# Mutational analysis of a minibinder against a Chondromyces response regulator

The target is a signal transduction response regulator from Chondromyces, possibly one domain of the full protein. Its site includes a helical stretch with hydrophobic and charged side chains, together with neighbouring loops.

Target sequence: MHWESMPPSDGPCSSEPRPGDPPPEGAAQRPYRILLVEDHLMSGDILVRRLRRRGYQVLWAQDGAEGVAMAASLQPDLVLMDLNLPVLDGIEAMERLKAMPATQGIPVIALTAHVTPEAQRRCLQAGAEAWEGKPVNFERLLARIVSIQVSQRPCATTDGS

Starting binder, a helical design of 67 residues: PLEELYEALLEYLKEQDEKFVFKLYKIFDYLYENAEKLPLSGKEREKLEKYFDFFYDIFEKYLEERQ

Structure prediction before any mutation:
């Protein structure tokens, strides 16, 4: 005999909403979190706004050192790393993220003005999951984000549609 | 047609002071945010997003050319 709902719980708090009460919205489904590392105020604001309009939670760091610290403390699902950064450049920041156990599993998309084969190799060697040239083609960037996001699903064996 | 508008708007922005361009961007962004609140069909929303993405692309190109 199967129960479509869990039996009444006598363990941790059982003050769950009754069938007619609205549950807390979004409790089972947190927004996908993106950390943008970009030092230019207008460039960063544009990407933050465009990504937030697509339903992402966007965190914004303005240099590579801040980006590394925020990735470690806030644990984003994805990092967008501008390679031209003050203080700590984007290649070095990626290398630090991939060397740290707390952040090495976080995929990084590099944003670069230089799309030469050598620049691409440097991004991949530093651990970037993908790269995009500047000016950013937002539809292509979004497609890469979605592709990475889908590959990050831990398990979907039940009917979690 | 959109290519001609793109180039004209980009040339206009290049003639402006950077602080003014940022203000134009913020006004545009505000208008887009409010347009999203309209009761639009799915097709109308797709069109709206394409037009606003066109303007975002212009602002991004402006920034890239000022490097």
């Amino acid at each position: 005999m199967h129960w479509e709902s869990m039996p009444p719980s006598d363990g941790p708090c059982s003050s769950e909403p009754r069938p007619g009460d609205p549950p807390p919205e979004g409790a089972a489904q947190r927004p996908y979190r993106i950390l943008l590392v970009e030092d230019h105020l207008m460039s960063g604001d544009i990407l933050v706004r465009r990504l937030r309009r697509r339903g992402y939670q966007v965190l914004w760091a303005q240099d590579g050192a801040e980006g590394v610290a925020m990735a470690a403390s806030l644990q984003p699902d994805l990092v967008l790393m501008d390679l031209n950064l003050p203080v700590l450049d984007g290649i070095e920041a990626m290398e630090r993220l991939k060397a740290m156990p707390a952040t090495q599993g976080i995929p990084v998309i590099a944003l670069t003005a230089h799309v030469t084969p050598e620049a691409q190799r440097r991004c991949l060697q530093a651990g970037a999951e993908a790269w995009e040239g500047k000016p950013v083609n937002f539809e292509r960037l979004l497609a890469r984000i979605v592709s990475i996001q889908v590959s990050q699903r831990p398990c979907a064996t039940t009917d979690g549609s | 047609p959109l290519e001609e508008l793109y180039e004209a708007l980009l040339e206009y922005l290049k003639e402006q002071d950077e602080k003014f361009v940022f203000k134009l961007y913020k006004i545009f962004d505000y208008l887009y945010e409010n347009a999203e609140k309209l009761p639009l069909s799915g097709k109308e929303r797709e069109k709206l997003e394409k037009y606003f993405d066109f303007f975002y692309d212009i602002f991004e190109k402006y920034l890239e050319e000022r490097q």

All structures and binding outcomes here are computed predictions, and none is measured. Every mutation is in the binder. Each variant is made from, and compared with, the best design so far, called the reference.

## 1. Tyr25Ala

Tyr25, in binder helix 2, lies against target Met42, Asp45 and Ile46 and hydrogen-bonds to the latter two. With Tyr25Ala, binding is predicted to be greatly impaired, so the reference stands. No reliable complex emerges, probably because a methyl group replaces neither the ring's packing nor its hydroxyl.

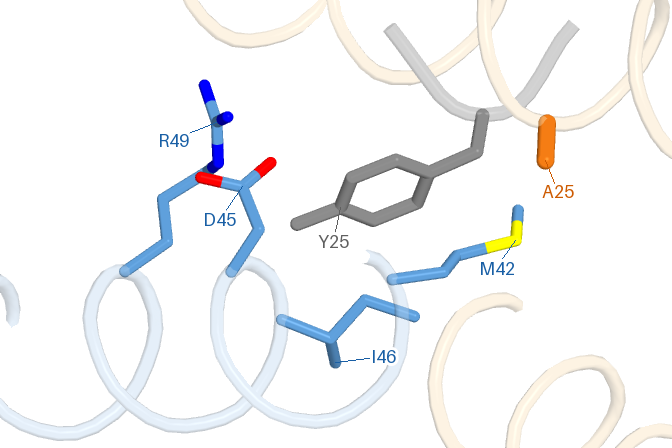
Tyr25Ala near target Met42, Asp45, Ile46 and Arg49, with the old side chain gray, the new one orange and target residues blue. In every panel, a dashed line is a polar contact in that particular model; the description keeps to bonds found in a majority of the models.

## 2. Asp57Ser, Leu63Met

In helix 3, Asp57 forms a salt bridge with target Arg50, and Leu63 rests on target Met42 and Ser43. The mutations make the binder less sticky in the model and are discarded. The binding mode becomes uncertain; either the lost charge or the longer side chain could be responsible.

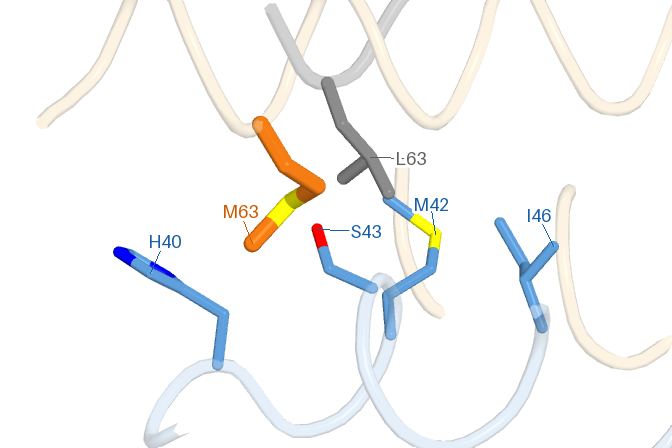
Leu63Met near target His40, Met42, Ser43 and Ile46.

## 3. Glu18Gln

Glu18, in helix 2, only grazes target His40. Glu18Gln is expected to make binding neither stronger nor weaker, and is not kept. Gln18 has no lasting partner. Elsewhere, helix 3 gains contacts with target Lys134 and Pro135 while Tyr25 loses its hydrogen bonds to the target backbone.

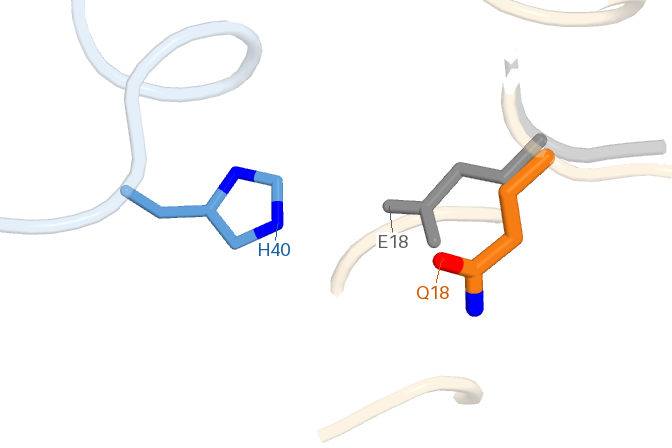
Glu18Gln near target His40.

## 4. Arg66Gln

Arg66, late in helix 3, makes no persistent target contact. The computed verdict on Arg66Gln is beneficial, and it enters the reference. Gln66 also stays clear of the target, so contacts do not explain the gain. Removing positive charge may suit this arginine-rich site.

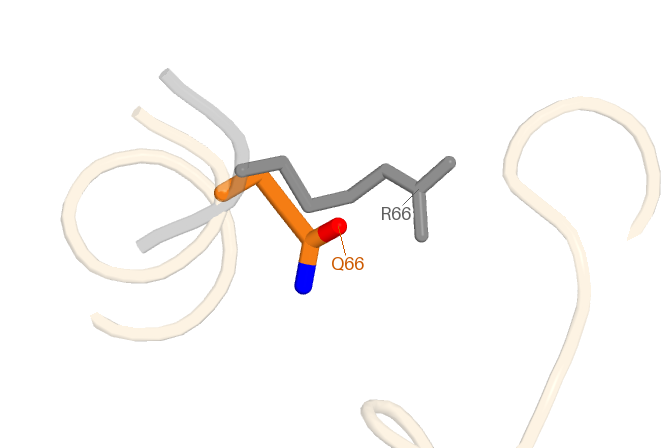
Arg66Gln, with no target residue close enough to be drawn.

## 5. Tyr25Gln, Glu33Met, Glu60Lys, Glu64Gln

Tyr25 covers target Met42, Asp45 and Ile46, and Glu33 brushes target Arg49 and Arg53. Glu60 contacts target Ile46 and pairs with Arg50, while Glu64 meets target Pro135. This variant is predicted to bind far more loosely and is dropped. It has no dependable pose. Losing the tyrosine may suffice, although lysine near target Arg50 could add repulsion.

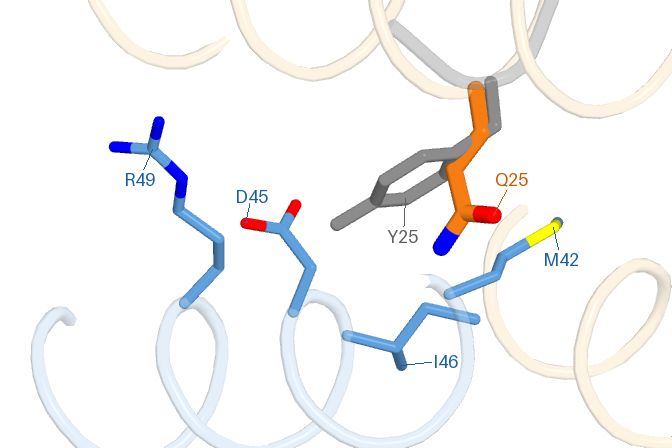
Tyr25Gln, overlaid on the earlier pose, near target Met42, Asp45 and Ile46.

## 6. Phe22Leu, Leu63His

Phe22, in helix 2, sits against target Leu41 and Met42, and Leu63 against target Met42 and Ser43. A large impairment of binding is predicted, and neither mutation is retained. The model cannot place this binder with confidence. Both mutations border target Met42, so their effects cannot be separated.

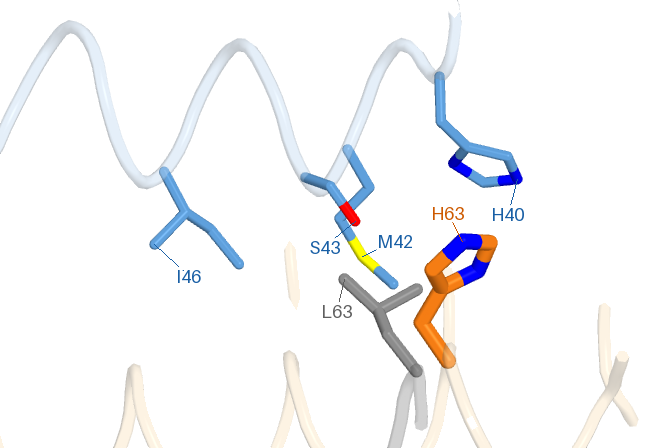
Leu63His near target His40, Met42, Ser43 and Ile46.

## 7. Glu36Gln, Leu63His

Glu36, in helix 2, forms a salt bridge with target Arg53, and Leu63 contacts target Met42 and Ser43. The modelled binder becomes much less sticky, and the reference is unchanged. Again no clear pose emerges. The shared histidine is the likelier cause, since its rigid, polar ring may fit poorly beside target Met42.

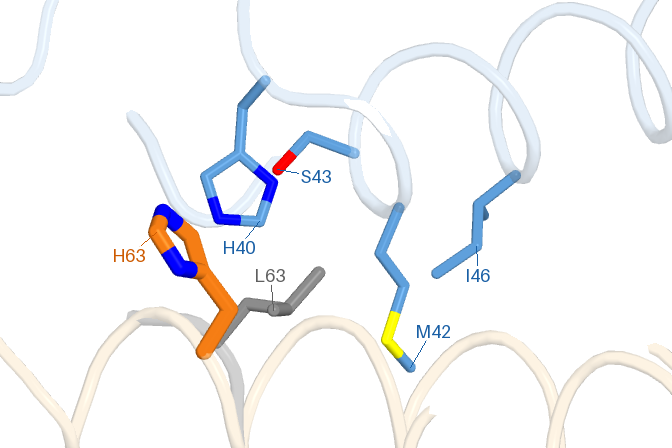
Leu63His, overlaid on the earlier pose, near target His40, Met42 and Ser43.

## 8. Asp53Glu

Binder Asp53, in helix 3, bridges target Arg50 and Arg54. There is reason to expect that Asp53Glu strengthens binding, and it is carried forward. Glu53 keeps the pairing with target Arg50, and binder Glu49 takes over target Arg54, although Glu60 loses its salt bridge. The extra methylene may let the acids share the arginines more favorably.

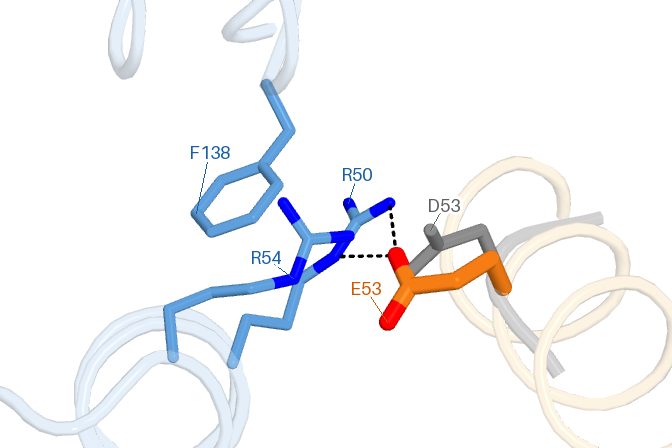
Asp53Glu near target Arg50, Arg54 and Phe138.

## 9. Leu63Ala, Glu64Thr

Leu63 rests on target Met42 and Ser43, and Glu64 on target Lys134 and Pro135. The pair is computed to be beneficial and joins the reference. Both smaller residues keep these partners. Tyr62 now reaches target Met42 and Gln67 reaches target His40, while Glu60 slips off target Ile46. Reduced bulk may let the helix end settle closer.

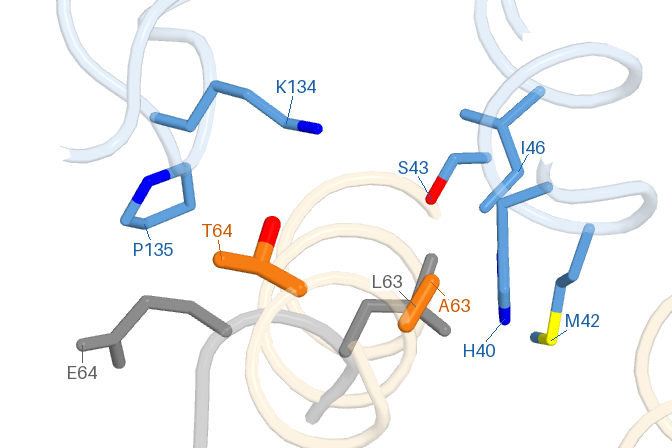
Leu63Ala and Glu64Thr near target Met42, Ser43, Lys134 and Pro135.

## 10. Asp29Asn, Glu46Lys

Asp29, in helix 2, forms salt bridges with target Arg49 and Arg53, whereas Glu46, in helix 3, has no regular partner. The variant is predicted to bind more tightly and becomes the reference. Asn29 still touches target Arg49 and Lys46 stays unengaged, but both bridges disappear, as does one between Lys26 and target Asp45. The contacts do not account for the gain.

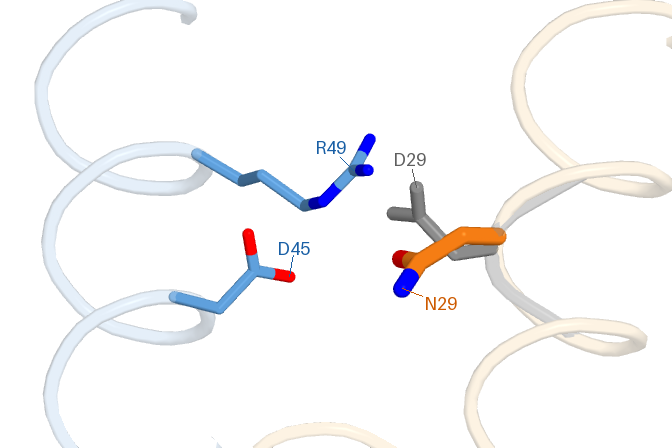
Asp29Asn near target Asp45 and Arg49, with the old binder overlaid on the new pose.

## 11. Asn29His, Glu53Trp, Asp57Lys, Glu60Tyr

Asn29 contacts target Arg49, and Glu53 and Asp57 both pair with target Arg50. Glu60 skims target Ser43, Ile46, Pro135 and Val136. Severe impairment is predicted, and the set is rejected. No convincing complex forms, plausibly because target Arg50 loses both acidic partners and faces a lysine; the added rings may also crowd the interface.

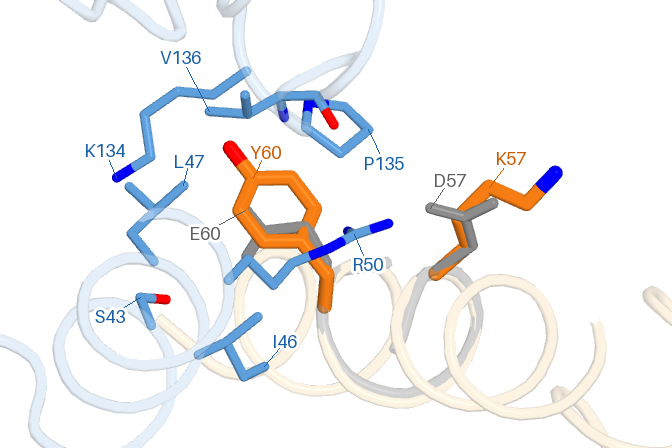
Glu60Tyr and Asp57Lys, overlaid on the earlier pose, near target Ile46, Arg50, Pro135 and Val136.

## 12. Ala63Arg

Ala63 lies against target Met42. Ala63Arg renders the binder far less sticky in the model, so alanine stays. Arg63 hydrogen-bonds to target His40, but leaves Met42, and Lys61, Thr64 and Gln67 lose their contacts with the target loops. The long side chain seems to prop the helix end away.

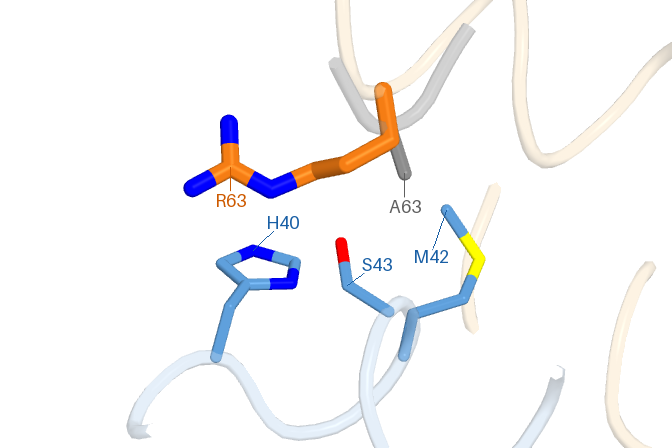
Ala63Arg near target His40, Met42 and Ser43.

## 13. Lys61Gln

Lys61, in helix 3, leans on target Pro135. Lys61Gln is expected to leave binding about the same and is not adopted. Glutamine makes the same contact, which suggests that the charge matters little here.

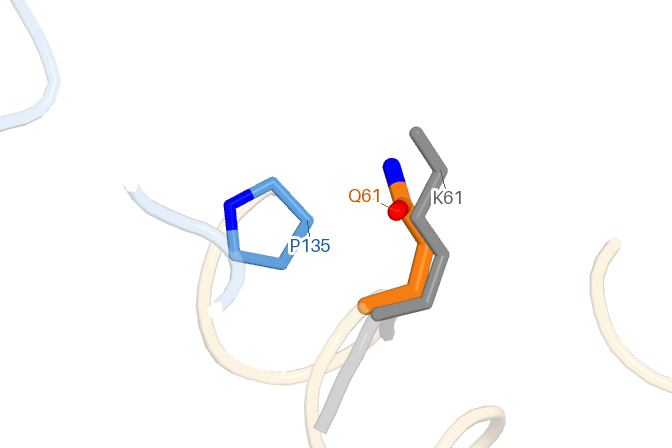
Lys61Gln near target Pro135.

## 14. Pro1Ser, Phe22Trp, Glu36Gln, Glu60Asp

Pro1 does not engage the target. Phe22 covers target Leu41 and Met42, Glu36 pairs with target Arg53, and Glu60 lightly touches target Ser43, Ile46, Pro135 and Val136. The computed effect is beneficial, and all four are carried forward. Ser1 remains free, Trp22 keeps both partners, and Gln36 gives up the salt bridge. Asp60 nestles against target Ile46 and hydrogen-bonds to the Val136 backbone, while Glu53 gains a backbone hydrogen bond with target Arg50. The shorter acid may fit better, but no mutation is isolated.

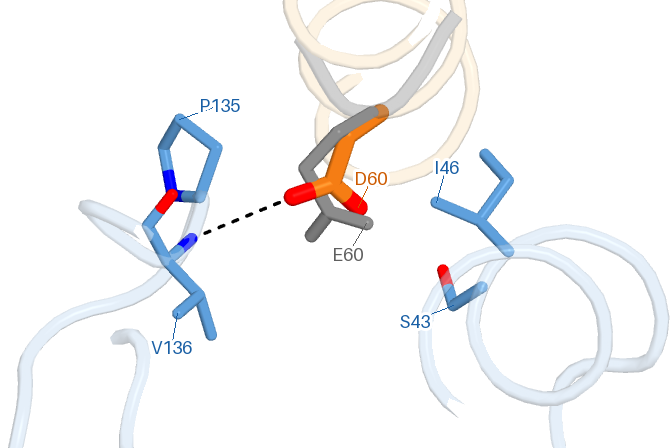
Glu60Asp near target Ser43, Ile46, Pro135 and Val136.

## 15. Asp60Glu, Ala63Gly

Asp60 contacts target Ile46 and the Val136 backbone, and Ala63 meets target Met42 and Ser43. Predicted binding is looser than for the reference, which stands. Glu60 shifts to target Pro135 and loses the hydrogen bond, and Gly63 only grazes target His40 and Ser43. Either loss could matter, as could glycine's tendency to destabilize helices.

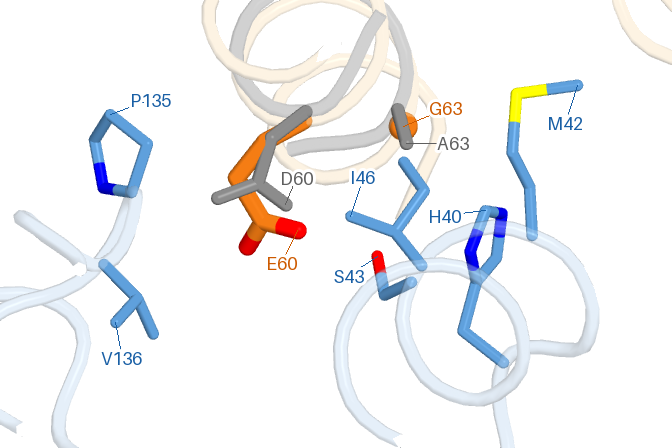
Asp60Glu and Ala63Gly near target Met42, Ser43, Ile46, Pro135 and Val136.

## 16. Trp22Val, Asp60Thr

Trp22 lies over target Leu41 and Met42, and Asp60 contacts target Ile46 and Val136. No net effect on binding is predicted, and the variant is set aside. Both new residues touch the target only lightly, and the hydrogen bond to target Val136 is gone. Neither the large ring nor that bond appears essential.

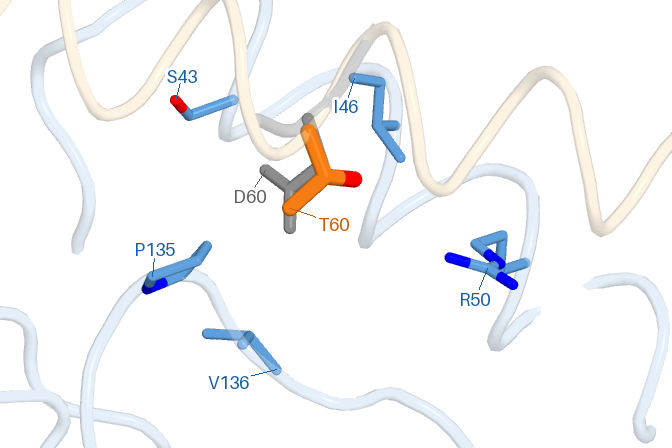
Asp60Thr near target Ile46, Arg50, Pro135 and Val136.

## 17. Tyr25Glu, Tyr32Gln

Tyr25 spans target Met42, Asp45 and Ile46, and Tyr32, also in helix 2, rests on target Arg53. The binder is modelled as much less sticky, so both tyrosines stay. No trustworthy pose is found. Glu25 would remove aromatic packing and put negative charge beside target Asp45, though Gln32 may contribute.

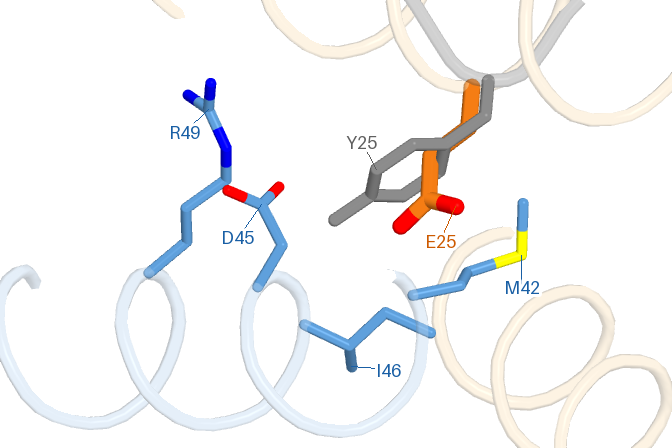
Tyr25Glu, overlaid on the earlier pose, near target Met42, Asp45 and Ile46.

## 18. Trp22Ile, Tyr32Leu

Trp22 contacts target Leu41 and Met42, and Tyr32 contacts target Arg53. Binding is expected to be neither stronger nor weaker, and the reference is retained. Ile22 just reaches target Met42, while Leu32 still lies against target Arg53. An aliphatic side chain apparently suffices at both positions.

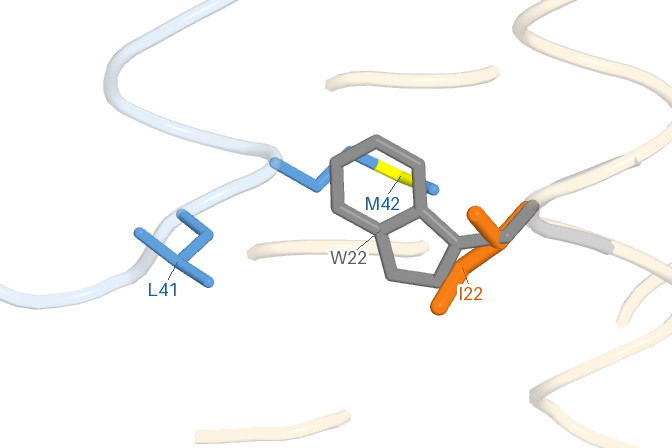
Trp22Ile near target Leu41 and Met42.

## Final design and the target's preferences

The best design is variant 14, which has a confidently modelled interface and is predicted to bind far better than the start. It carries Pro1Ser, Phe22Trp, Asp29Asn, Glu36Gln, Glu46Lys, Asp53Glu, Glu60Asp, Leu63Ala, Glu64Thr and Arg66Gln.

Final sequence: SLEELYEALLEYLKEQDEKFVWKLYKIFNYLYENAQKLPLSGKERKKLEKYFEFFYDIFDKYATEQQ

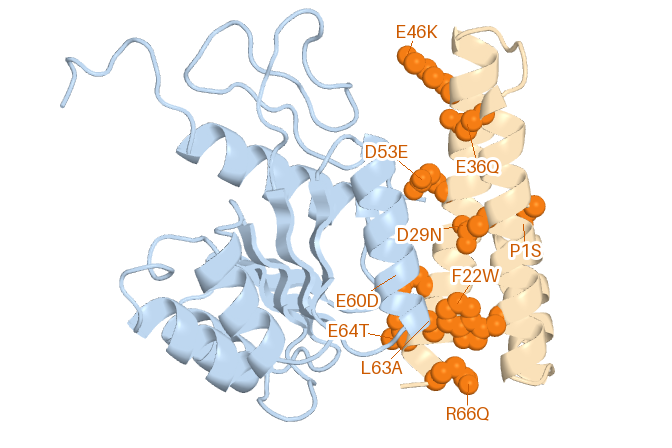
The final complex, with the target pale blue, the binder pale orange and side chains that differ from the start as orange spheres.

The predictions favor tyrosine at binder position 25, covering target Met42 and Ile46 and hydrogen-bonding to Asp45. They also favor acids facing target Arg50, here Glu53 and Asp57, although the acids at binder positions 29 and 36 appear dispensable. Binder positions 22 and 32 accept aromatic or aliphatic side chains.

Near the end of helix 3, compact residues fare best: alanine at 63 against target Met42 and Ser43, threonine at 64 against target Lys134 and Pro135, and aspartate or threonine at 60. The predictions argue against replacing Tyr25 or placing arginine at 63. Less directly, because these were tried only in combination, they disfavor histidine, methionine or glycine at 63 and lysine facing target Arg50.